Interviewer: What surface does this nanobody cover on its target, a glutamate ligase domain-containing protein from Bacillaceae?

The target sequence is: MFKHGAGANQVIHVFGFRGSRDPSKRKAMMDKSAKVSDYYILTLDDLNNSTMSEMEETLNEFHQNYGKGEVIYDRTKAIERAIEFAEDGDWVVITGKGHESYKEEFELGTSNDLETVKLLRDRVREVSRTS

The starting nanobody is: QVQLQESGGGLVQAGGSLRLSCAASGRTDSLGIVGWFRQAPGKEREFVATVRLRRGKTVYADFVKGRFTLSRDNAKNMVYLQMNSLKPEDTAVYYCGAGENGGNPFDVEKYDYWGQGTQVTVSS

Predicted starting complex, target first:
Amino acid sequence: MFKHGAGANQVIHVFGFRGSRDPSKRKAMMDKSAKVSDYYILTLDDLNNSTMSEMEETLNEFHQNYGKGEVIYDRTKAIERAIEFAEDGDWVVITGKGHESYKEEFELGTSNDLETVKLLRDRVREVSRTS
Amino acid sequence: QVQLQESGGGLVQAGGSLRLSCAASGRTDSLGIVGWFRQAPGKEREFVATVRLRRGKTVYADFVKGRFTLSRDNAKNMVYLQMNSLKPEDTAVYYCGAGENGGNPFDVEKYDYWGQGTQVTVSS
């Protein structure tokens, strides 16, 4: 019978790249994520002067090169995935925006990362505890 | 102290389906993840899919999402990989791997225990 073992702390890192930022910083961000986290979810940050297609392609290129995570373009869905995947004792670390309002519209309709997390926690409280 | 045994491999035509099983025995109460990797001749072992045992959450490699489904039966210590819409490039030996206390599902080095593998061959 599979049972819950001793607690293991995974760090799940949700982040993206700001558009029009020096691309050389992006590799450094990926390398830092690899040092401090076990699993990444690459998502959108501010596009600024980049197009959506350009940033999506950039995320996919980095994902292909690093390979130890997921790409989910919609930032609110990326956060949702991270929270759903996490177990007790894990950390979900969301970086790049802090308290800043989103400049893009995302599926959950929220305005920032804190609001997104709050919405997702409220939805979990409404669901049965059978899982 | 954990033993893993794969079964369900075989020869199938492209577009067909197979269901792989991984039976775990021994000291399974400390396992945190169970997953599937595959290895084609001349290539390194490649992540396919894994499940975190406590909550049953799954992650899939990009190339198999939508075609493969991973499930588990905790009472029987079984993990299953349903493989649909098989392609010749899915031909490989499929290995069940397990790790204690969780870990990065994509990192082959986090899996401490391995089965002997089961061959999947997809003909065109």
């Amino acid at each position: 019978m599979f049972k819950h073992g001793a607690g293991a702390n995974q760090v799940i890192h949700v982040f993206g790249f700001r558009g029009s930022r020096d691309p050389s910083k992006r590799k450094a961000m990926m390398d830092k994520s690899a040092k401090v986290s076990d699993y990444y979810i690459l998502t959108l940050d501010d596009l600024n002067n980049s197009t959506m297609s350009e940033m999506e392609e950039t995320l996919n290129e980095f994902h292909q090169n690093y390979g130890k995570g997921e790409v989910i373009y919609d930032r609110t869905k990326a956060i949702e995935r991270a929270i759903e995947f996490a177990e007790d004792g894990d950390w979900v670390v969301i970086t790049g925006k802090g308290h800043e309002s989103y400049k893009e519209e995302f599926e959950l309709g929220t305005s920032n990362d804190l609001e997104t997390v709050k919405l997702l926690r409220d939805r979990v409280r409404e669901v049965s505890r059978t899982s | 102290q954990v033993q893993l045994q794969e079964s369900g491999g075989g020869l199938v035509q492209a577009g067909g389906s197979l269901r792989l099983s991984c039976a775990a025995s021994g000291r399974t109460d400390s396992l945190g993840i169970v997953g599937w990797f595959r290895q084609a001749p001349g290539k390194e072992r490649e992540f396919v899919a894994t499940v975190r045992l406590r909550r049953g959450k799954t992650v899939y490699a990009d190339f198999v999402k939508g075609r493969f489904t991973l499930s588990r039966d905790n009472a029987k210590n079984m993990v299953y990989l349903q493989m649909n819409s098989l392609k010749p490039e899915d031909t490989a030996v499929y290995y069940c791997g397990a790790g204690e206390n969780g870990g990065n599902p994509f990192d082959v080095e986090k899996y401490d225990y391995w089965g002997q593998g089961t061959q999947v061959t997809v003909s065109s």

Designer: It covers the target's N-terminal stretch from M1 to Q10, a patch around Y39, K68 and G69, and a helix end carrying F85 that leads into an acidic loop with E87, D88 and D90. Numbering is sequential along each chain, not by an antibody scheme. All structures and outcomes here are computed predictions, so experiments might show something different.

Interviewer: How does a mutant with S30→R and L31→T in CDR1, T58→I in CDR2 and N101→Q in CDR3 fare?

Designer: It is far inferior to the start by the score. Originally, the binder's L31 rests against target F2, the T58 backbone hydrogen-bonds to target R81, N101 grazes target A8, and S30 has no lasting partner. The mutant cannot be placed reliably on the target, and no single mutation can be blamed. The starting design stays.

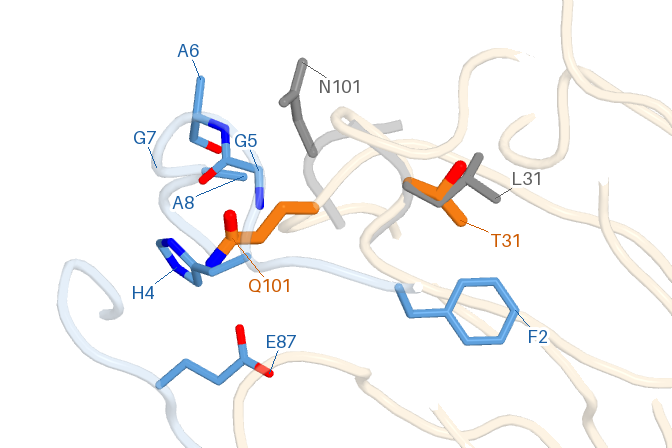
N101→Q and L31→T are overlaid on the earlier pose, with old side chains gray, new ones orange, and target residues, including F2, H4 and A8, blue. Dashes in these pictures mark polar contacts in a single prediction; the text follows the consensus of the predictions, so the two can differ.

Interviewer: What about F106→S in CDR3?

Designer: By the score it is inferior, so F106 remains. Its ring lies against the target's Y39, K68 and G69, and with serine the predicted binding mode becomes uncertain. A small polar side chain probably cannot replace that broad nonpolar surface.

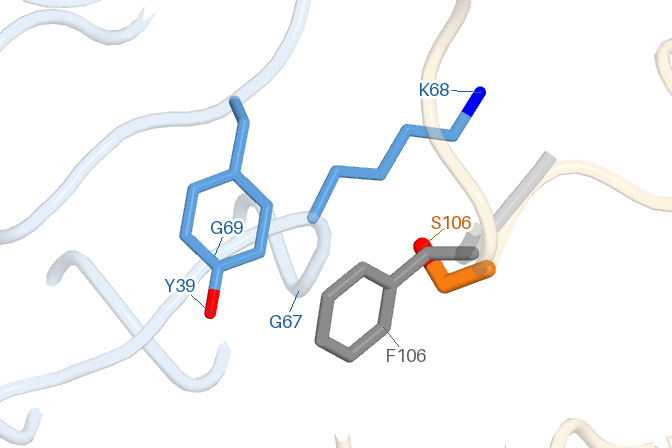
F106→S is overlaid on the earlier pose beside target Y39, K68 and G69.

Interviewer: And V108→E, further along CDR3?

Designer: This mutant is superior by the score and becomes the best design so far. Neither valine nor glutamate keeps a steady hold on the target here, so the contacts do not explain the gain.

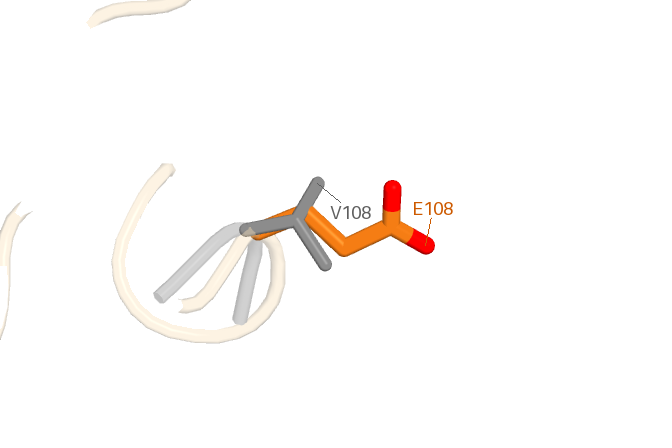
V108→E is shown with no target residue near enough to draw.

Interviewer: With E108 carried forward, what does P105→F in CDR3 do?

Designer: The score is about level, and the mutation is not adopted. Proline contacts target Y39, while phenylalanine also reaches Q10 and F85. Meanwhile, the binder's R52 loses its hydrogen bond to target Q10, and its N104 lets go of target D38. The gains and losses may cancel.

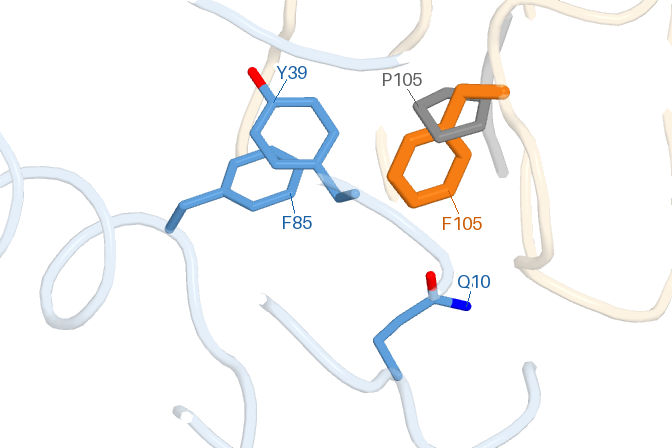
P105→F appears with target Q10, Y39 and F85.

Interviewer: What happens with R52→Y in CDR2?

Designer: The result is far inferior by the score. R52 forms salt bridges with the target's E87 and D90, hydrogen-bonds to Q10 and the F85 backbone, and lies against Q10, F85 and E87. With tyrosine, no dependable complex emerges. A neutral ring presumably cannot serve an acidic patch as arginine's positive charge does.

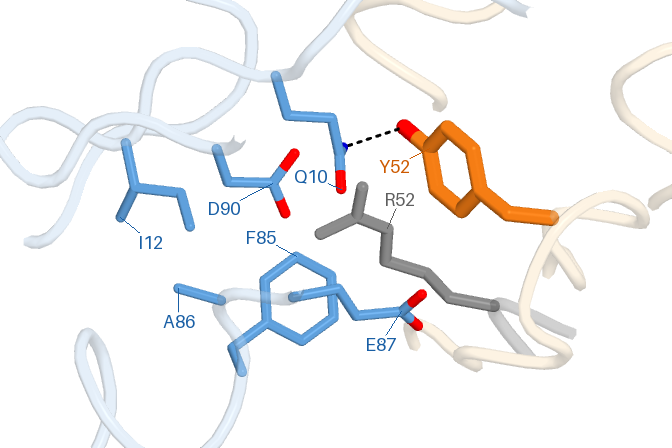
R52→Y is shown among target Q10, F85, E87 and D90.

Interviewer: Suppose L31→P in CDR1 comes with R54→M and R55→Y in CDR2 and N104→A in CDR3.

Designer: That is also far inferior by the score, with no clear placement. In the best design so far, R54 and R55 lean on target E87 and hydrogen-bond to the nearby target backbone, while L31 meets target F2 and N104 engages target D38 and K68. Removing positive charge beside the acidic loop could hurt, but the mutations are not separated.

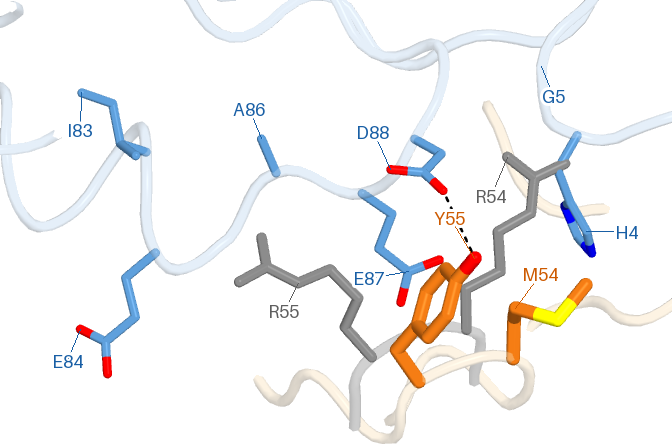
R55→Y and R54→M appear near target H4, E84, E87 and D88.

Interviewer: How about T28→P and D29→A in CDR1, with R54→L and F106→Y?

Designer: By the score this mutant is far inferior, and its position on the target is unresolved. Beforehand, T28 hydrogen-bonds to the target's M1 backbone and contacts F2, and D29 meets target K3. R54 spans target H4 and the acidic loop, and F106 covers the Y39 patch. Proline and leucine lack the hydrogen-bonding side chains they replace, which may contribute, though any of the mutations could be responsible.

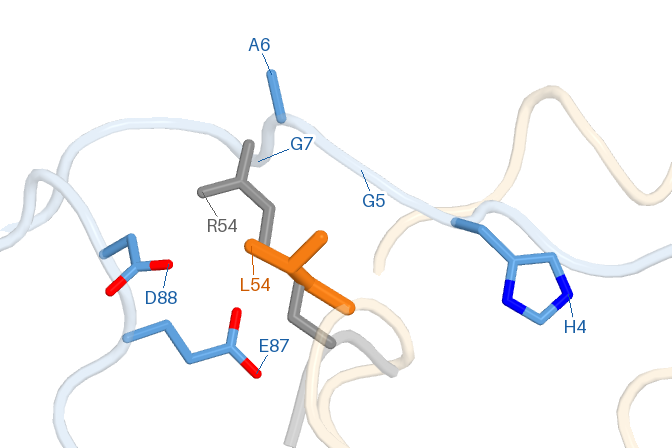
R54→L is drawn with target H4, E87 and D88.

Interviewer: What does K57→G in CDR2 give?

Designer: A design that is superior by the score, so G57 joins E108 in the best design so far. Lysine lies against target E84 and F85, whereas glycine only brushes F85. Elsewhere, the binder gains hydrogen bonds from N101 to target E87 and from N104 to the target's K68 backbone, while its V34 and V79 lose contact with target F2. Less bulk or a more flexible backbone may let the loops settle differently.

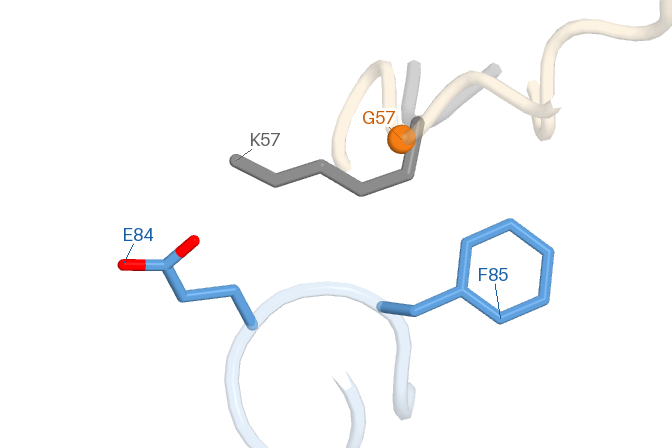
K57→G is shown beside target E84 and F85.

Interviewer: Take D29→E and I33→A in CDR1, together with G99→A and P105→F in CDR3.

Designer: The combination is superior by the score, and all four carry forward. E29 reaches target K3, where D29 by now has no stable contact. F105 sits against target Q10 and F85 in place of proline's contact with Y39. Positions 33 and 99 have no consistent target partner before or after.

The binder's R52 trades its hydrogen bond to target Q10 for one to the A8 backbone, and V79 regains target F2. N101 loses its bond to target E87, and N104 its packing against target D38. P105→F alone is neutral in the earlier background, so it cannot simply take the credit.

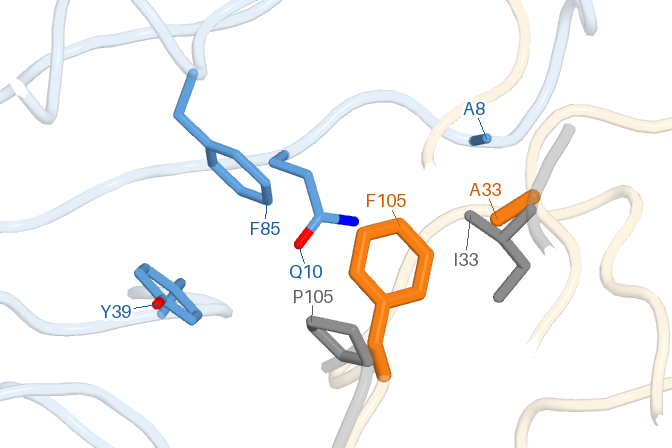
P105→F and I33→A appear with target A8, Q10, Y39 and F85.

Interviewer: What follows from F105→I?

Designer: It is inferior by the score, and phenylalanine stays. Isoleucine only skims target Q10, Y39 and F85, although the binder's R54 gains a backbone hydrogen bond to target E87. The shorter, branched side chain seems unable to fill the space that the ring occupies.

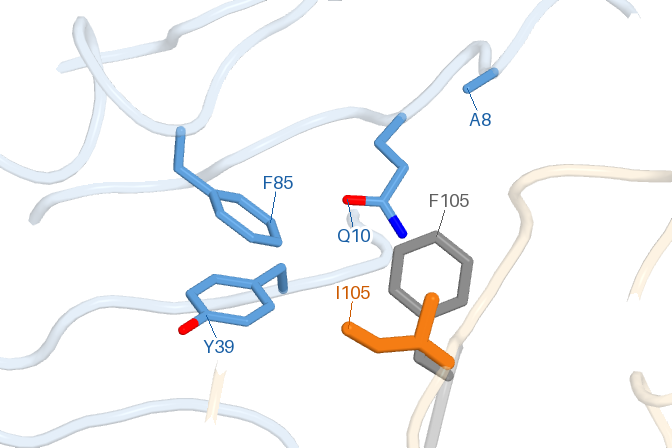
F105→I is drawn near target Q10, Y39 and F85.

Interviewer: And S30→Y, R52→I, R54→N and E100→P, spread across all three CDRs?

Designer: Far inferior by the score, with no trustworthy docked arrangement. S30 has no steady partner, but both arginines engage the target's acidic loop, and the E100 backbone hydrogen-bonds to that of target A8. Lost charge is a plausible cause, as is proline's restriction of the backbone, and this mutant cannot distinguish them.

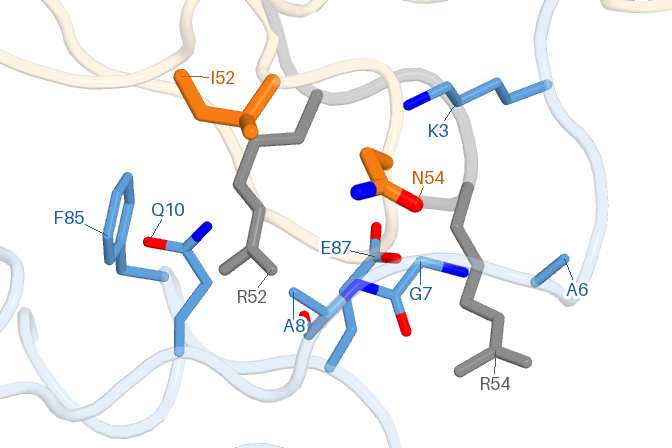
R52→I and R54→N are shown with target A8, Q10, F85 and E87.

Interviewer: What about R52→T alone?

Designer: That mutation is enough to make the design far inferior by the score and leave its placement in doubt. Threonine can hydrogen-bond, but it is short and uncharged. It probably cannot span the target's A8 and F85 backbones as arginine does, and it offers no salt bridge to E87 or D90.

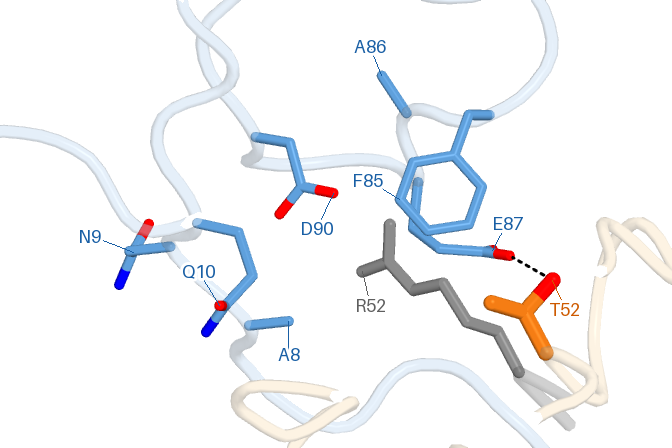
R52→T appears among target A8, F85, E87 and D90.

Interviewer: How do L31→Y and G57→R fare alongside N101→H and G102→Q in CDR3?

Designer: Together they are inferior by the score. Y31 rests on target F2, which leucine by now only grazes. R57 contacts target E84 and F85 and hydrogen-bonds to the E84 backbone. H101, like asparagine, makes only glancing contact. Q102 meets target A8 and N9, bonding to the N9 backbone, but glycine's backbone bond to target G7 disappears, as does V79's contact with target F2. New contacts evidently need not improve a design.

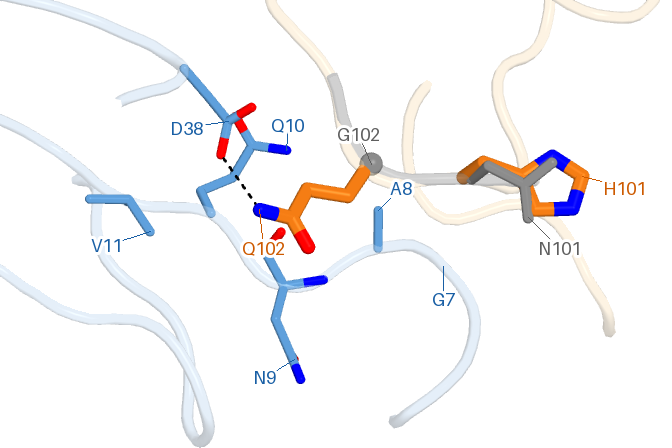
G102→Q and N101→H are drawn beside target G7, A8 and N9.

Interviewer: What if G57→K restores the original lysine?

Designer: The reversal is inferior by the score, so glycine stays. Lysine again lies against target E84 and F85 and bonds to the E84 backbone, while the binder's R52 loses its bond to target A8. Glycine is thus preferred to lysine in both backgrounds, suggesting that a long side chain here costs more in loop fit than its contacts return.

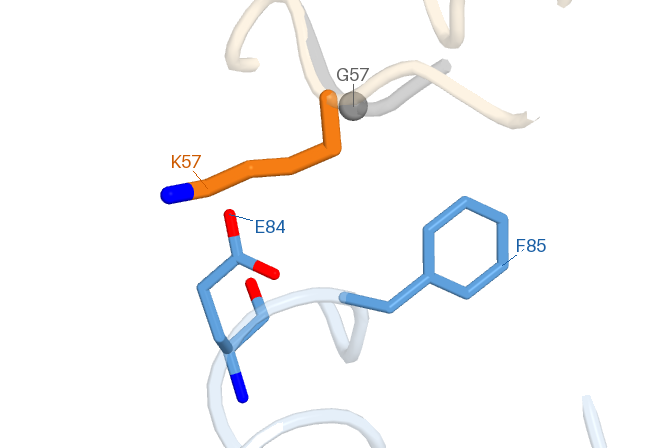
G57→K is shown next to target E84 and F85.

Interviewer: How does R52→K compare?

Designer: Lysine is inferior by the score, though the drop is smaller than with tyrosine or threonine. It keeps the salt bridge to target D90 and the bond to the F85 backbone, and adds a bond to Q10, but loses the E87 salt bridge and the A8 bond. The binder's F105 also leaves target F85, while R54 gains a backbone bond to target E87. Charge appears to do part of the job, with arginine's broad guanidinium group doing the rest.

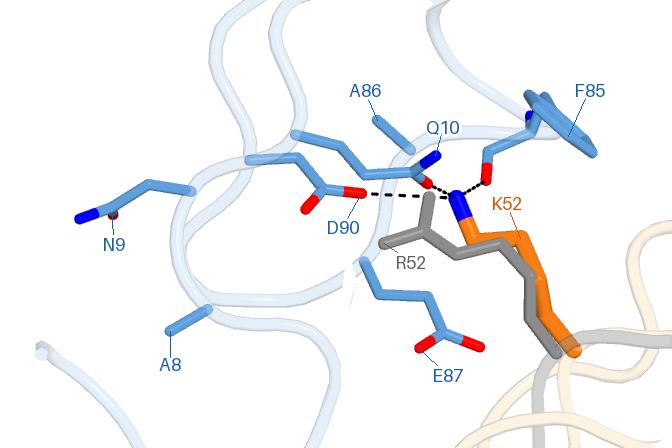
R52→K appears with target A8, Q10, F85, E87 and D90.

Interviewer: And S30→N in CDR1?

Designer: The score is essentially unchanged, and serine is kept. Asparagine brushes target K3, where serine has no regular contact, and the binder's V79 slips off target F2. This position seems peripheral.

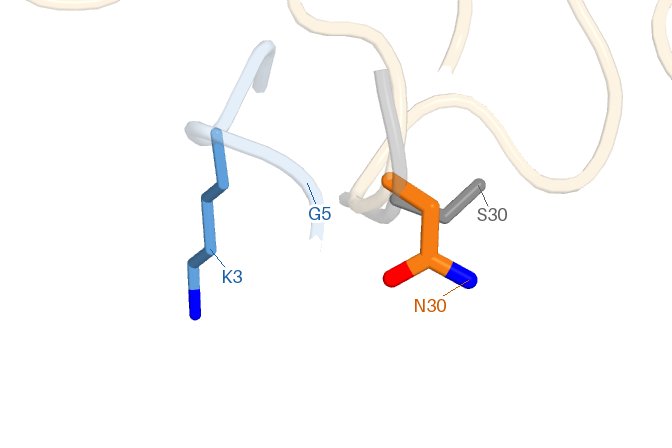
S30→N is drawn near target K3 and G5.

Interviewer: What does L31→Y do by itself?

Designer: It roughly ties by the score, so leucine remains. Leucine lightly touches target F2 through G5, and tyrosine just grazes K3. The binder's R52 loses its bond to target A8 here too, so that loss alone probably does not explain the lysine results at positions 52 and 57.

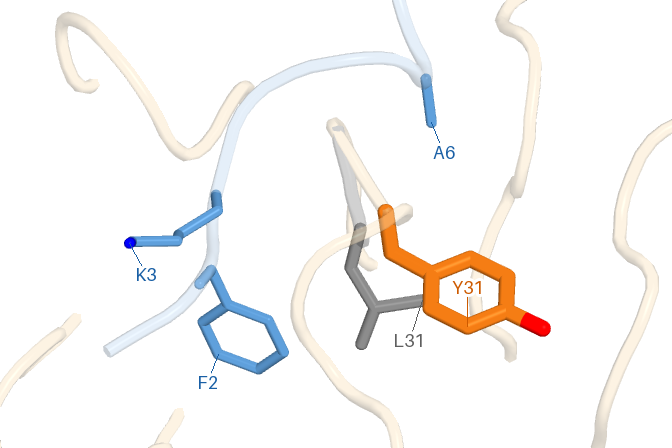
L31→Y is shown with target F2, K3 and A6.

Interviewer: What about N101→S, G103→D, F105→S and F106→R, all in CDR3?

Designer: By the score that mutant is far inferior, and no convincing complex is predicted. N101 only skirts target G7 and A8, but the G103 backbone bonds to target Q10, and the phenylalanines cover target Q10, F85 and the Y39 patch. Losing the rings is a likely cause, given the single mutations at 105 and 106, although the other changes may contribute.

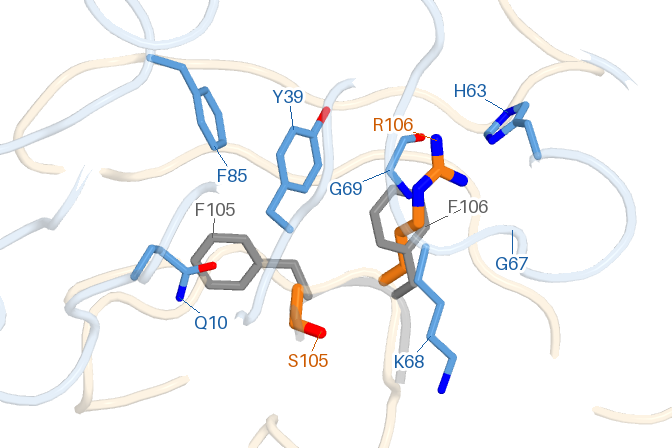
F106→R and F105→S are overlaid on the earlier pose near target Q10, Y39, K68 and F85.

Interviewer: Which design is best overall?

Designer: The one carrying D29→E, I33→A, K57→G, G99→A, P105→F and V108→E. It is far superior to the start by the score, and its interface is predicted with moderate confidence.

Its sequence is: QVQLQESGGGLVQAGGSLRLSCAASGRTESLGAVGWFRQAPGKEREFVATVRLRRGGTVYADFVKGRFTLSRDNAKNMVYLQMNSLKPEDTAVYYCGAAENGGNFFDEEKYDYWGQGTQVTVSS

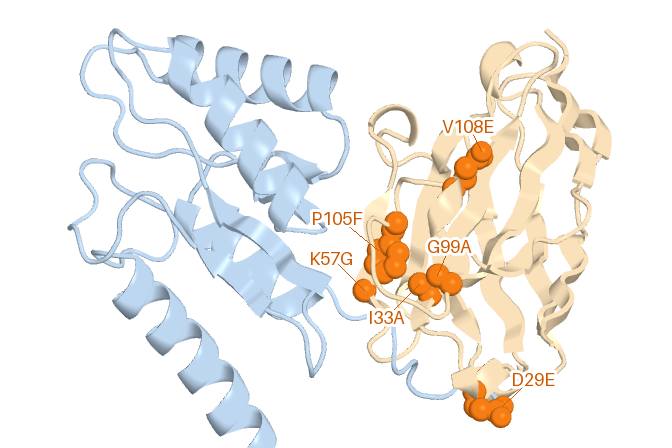
The whole final complex shows the target in pale blue and the binder in pale orange, with side chains that differ from the start as orange spheres.

Interviewer: So what does this target want from a binder?

Designer: The predictions favor arginine at binder position 52, paired with target E87 and D90. They favor phenylalanine at 105 against target Q10 and F85, phenylalanine at 106 against target Y39, K68 and G69, and glycine at 57.

In the modelled complex, the binder's A24, T28, L53, N74, N77 and V79 surround target F2, its R54 and R55 line the acidic loop, and the backbone at 100, 102 and 103 bonds to target A8, G7 and Q10. These look worth preserving, though no single mutation tests them. Positions 30 and 31 tolerate the individual changes tried, and glutamate is favored at 108 without an evident contact.

The predictions argue against replacing R52, especially with a neutral residue, against shrinking the CDR3 rings, and against putting a long side chain at 57 merely because it adds contacts.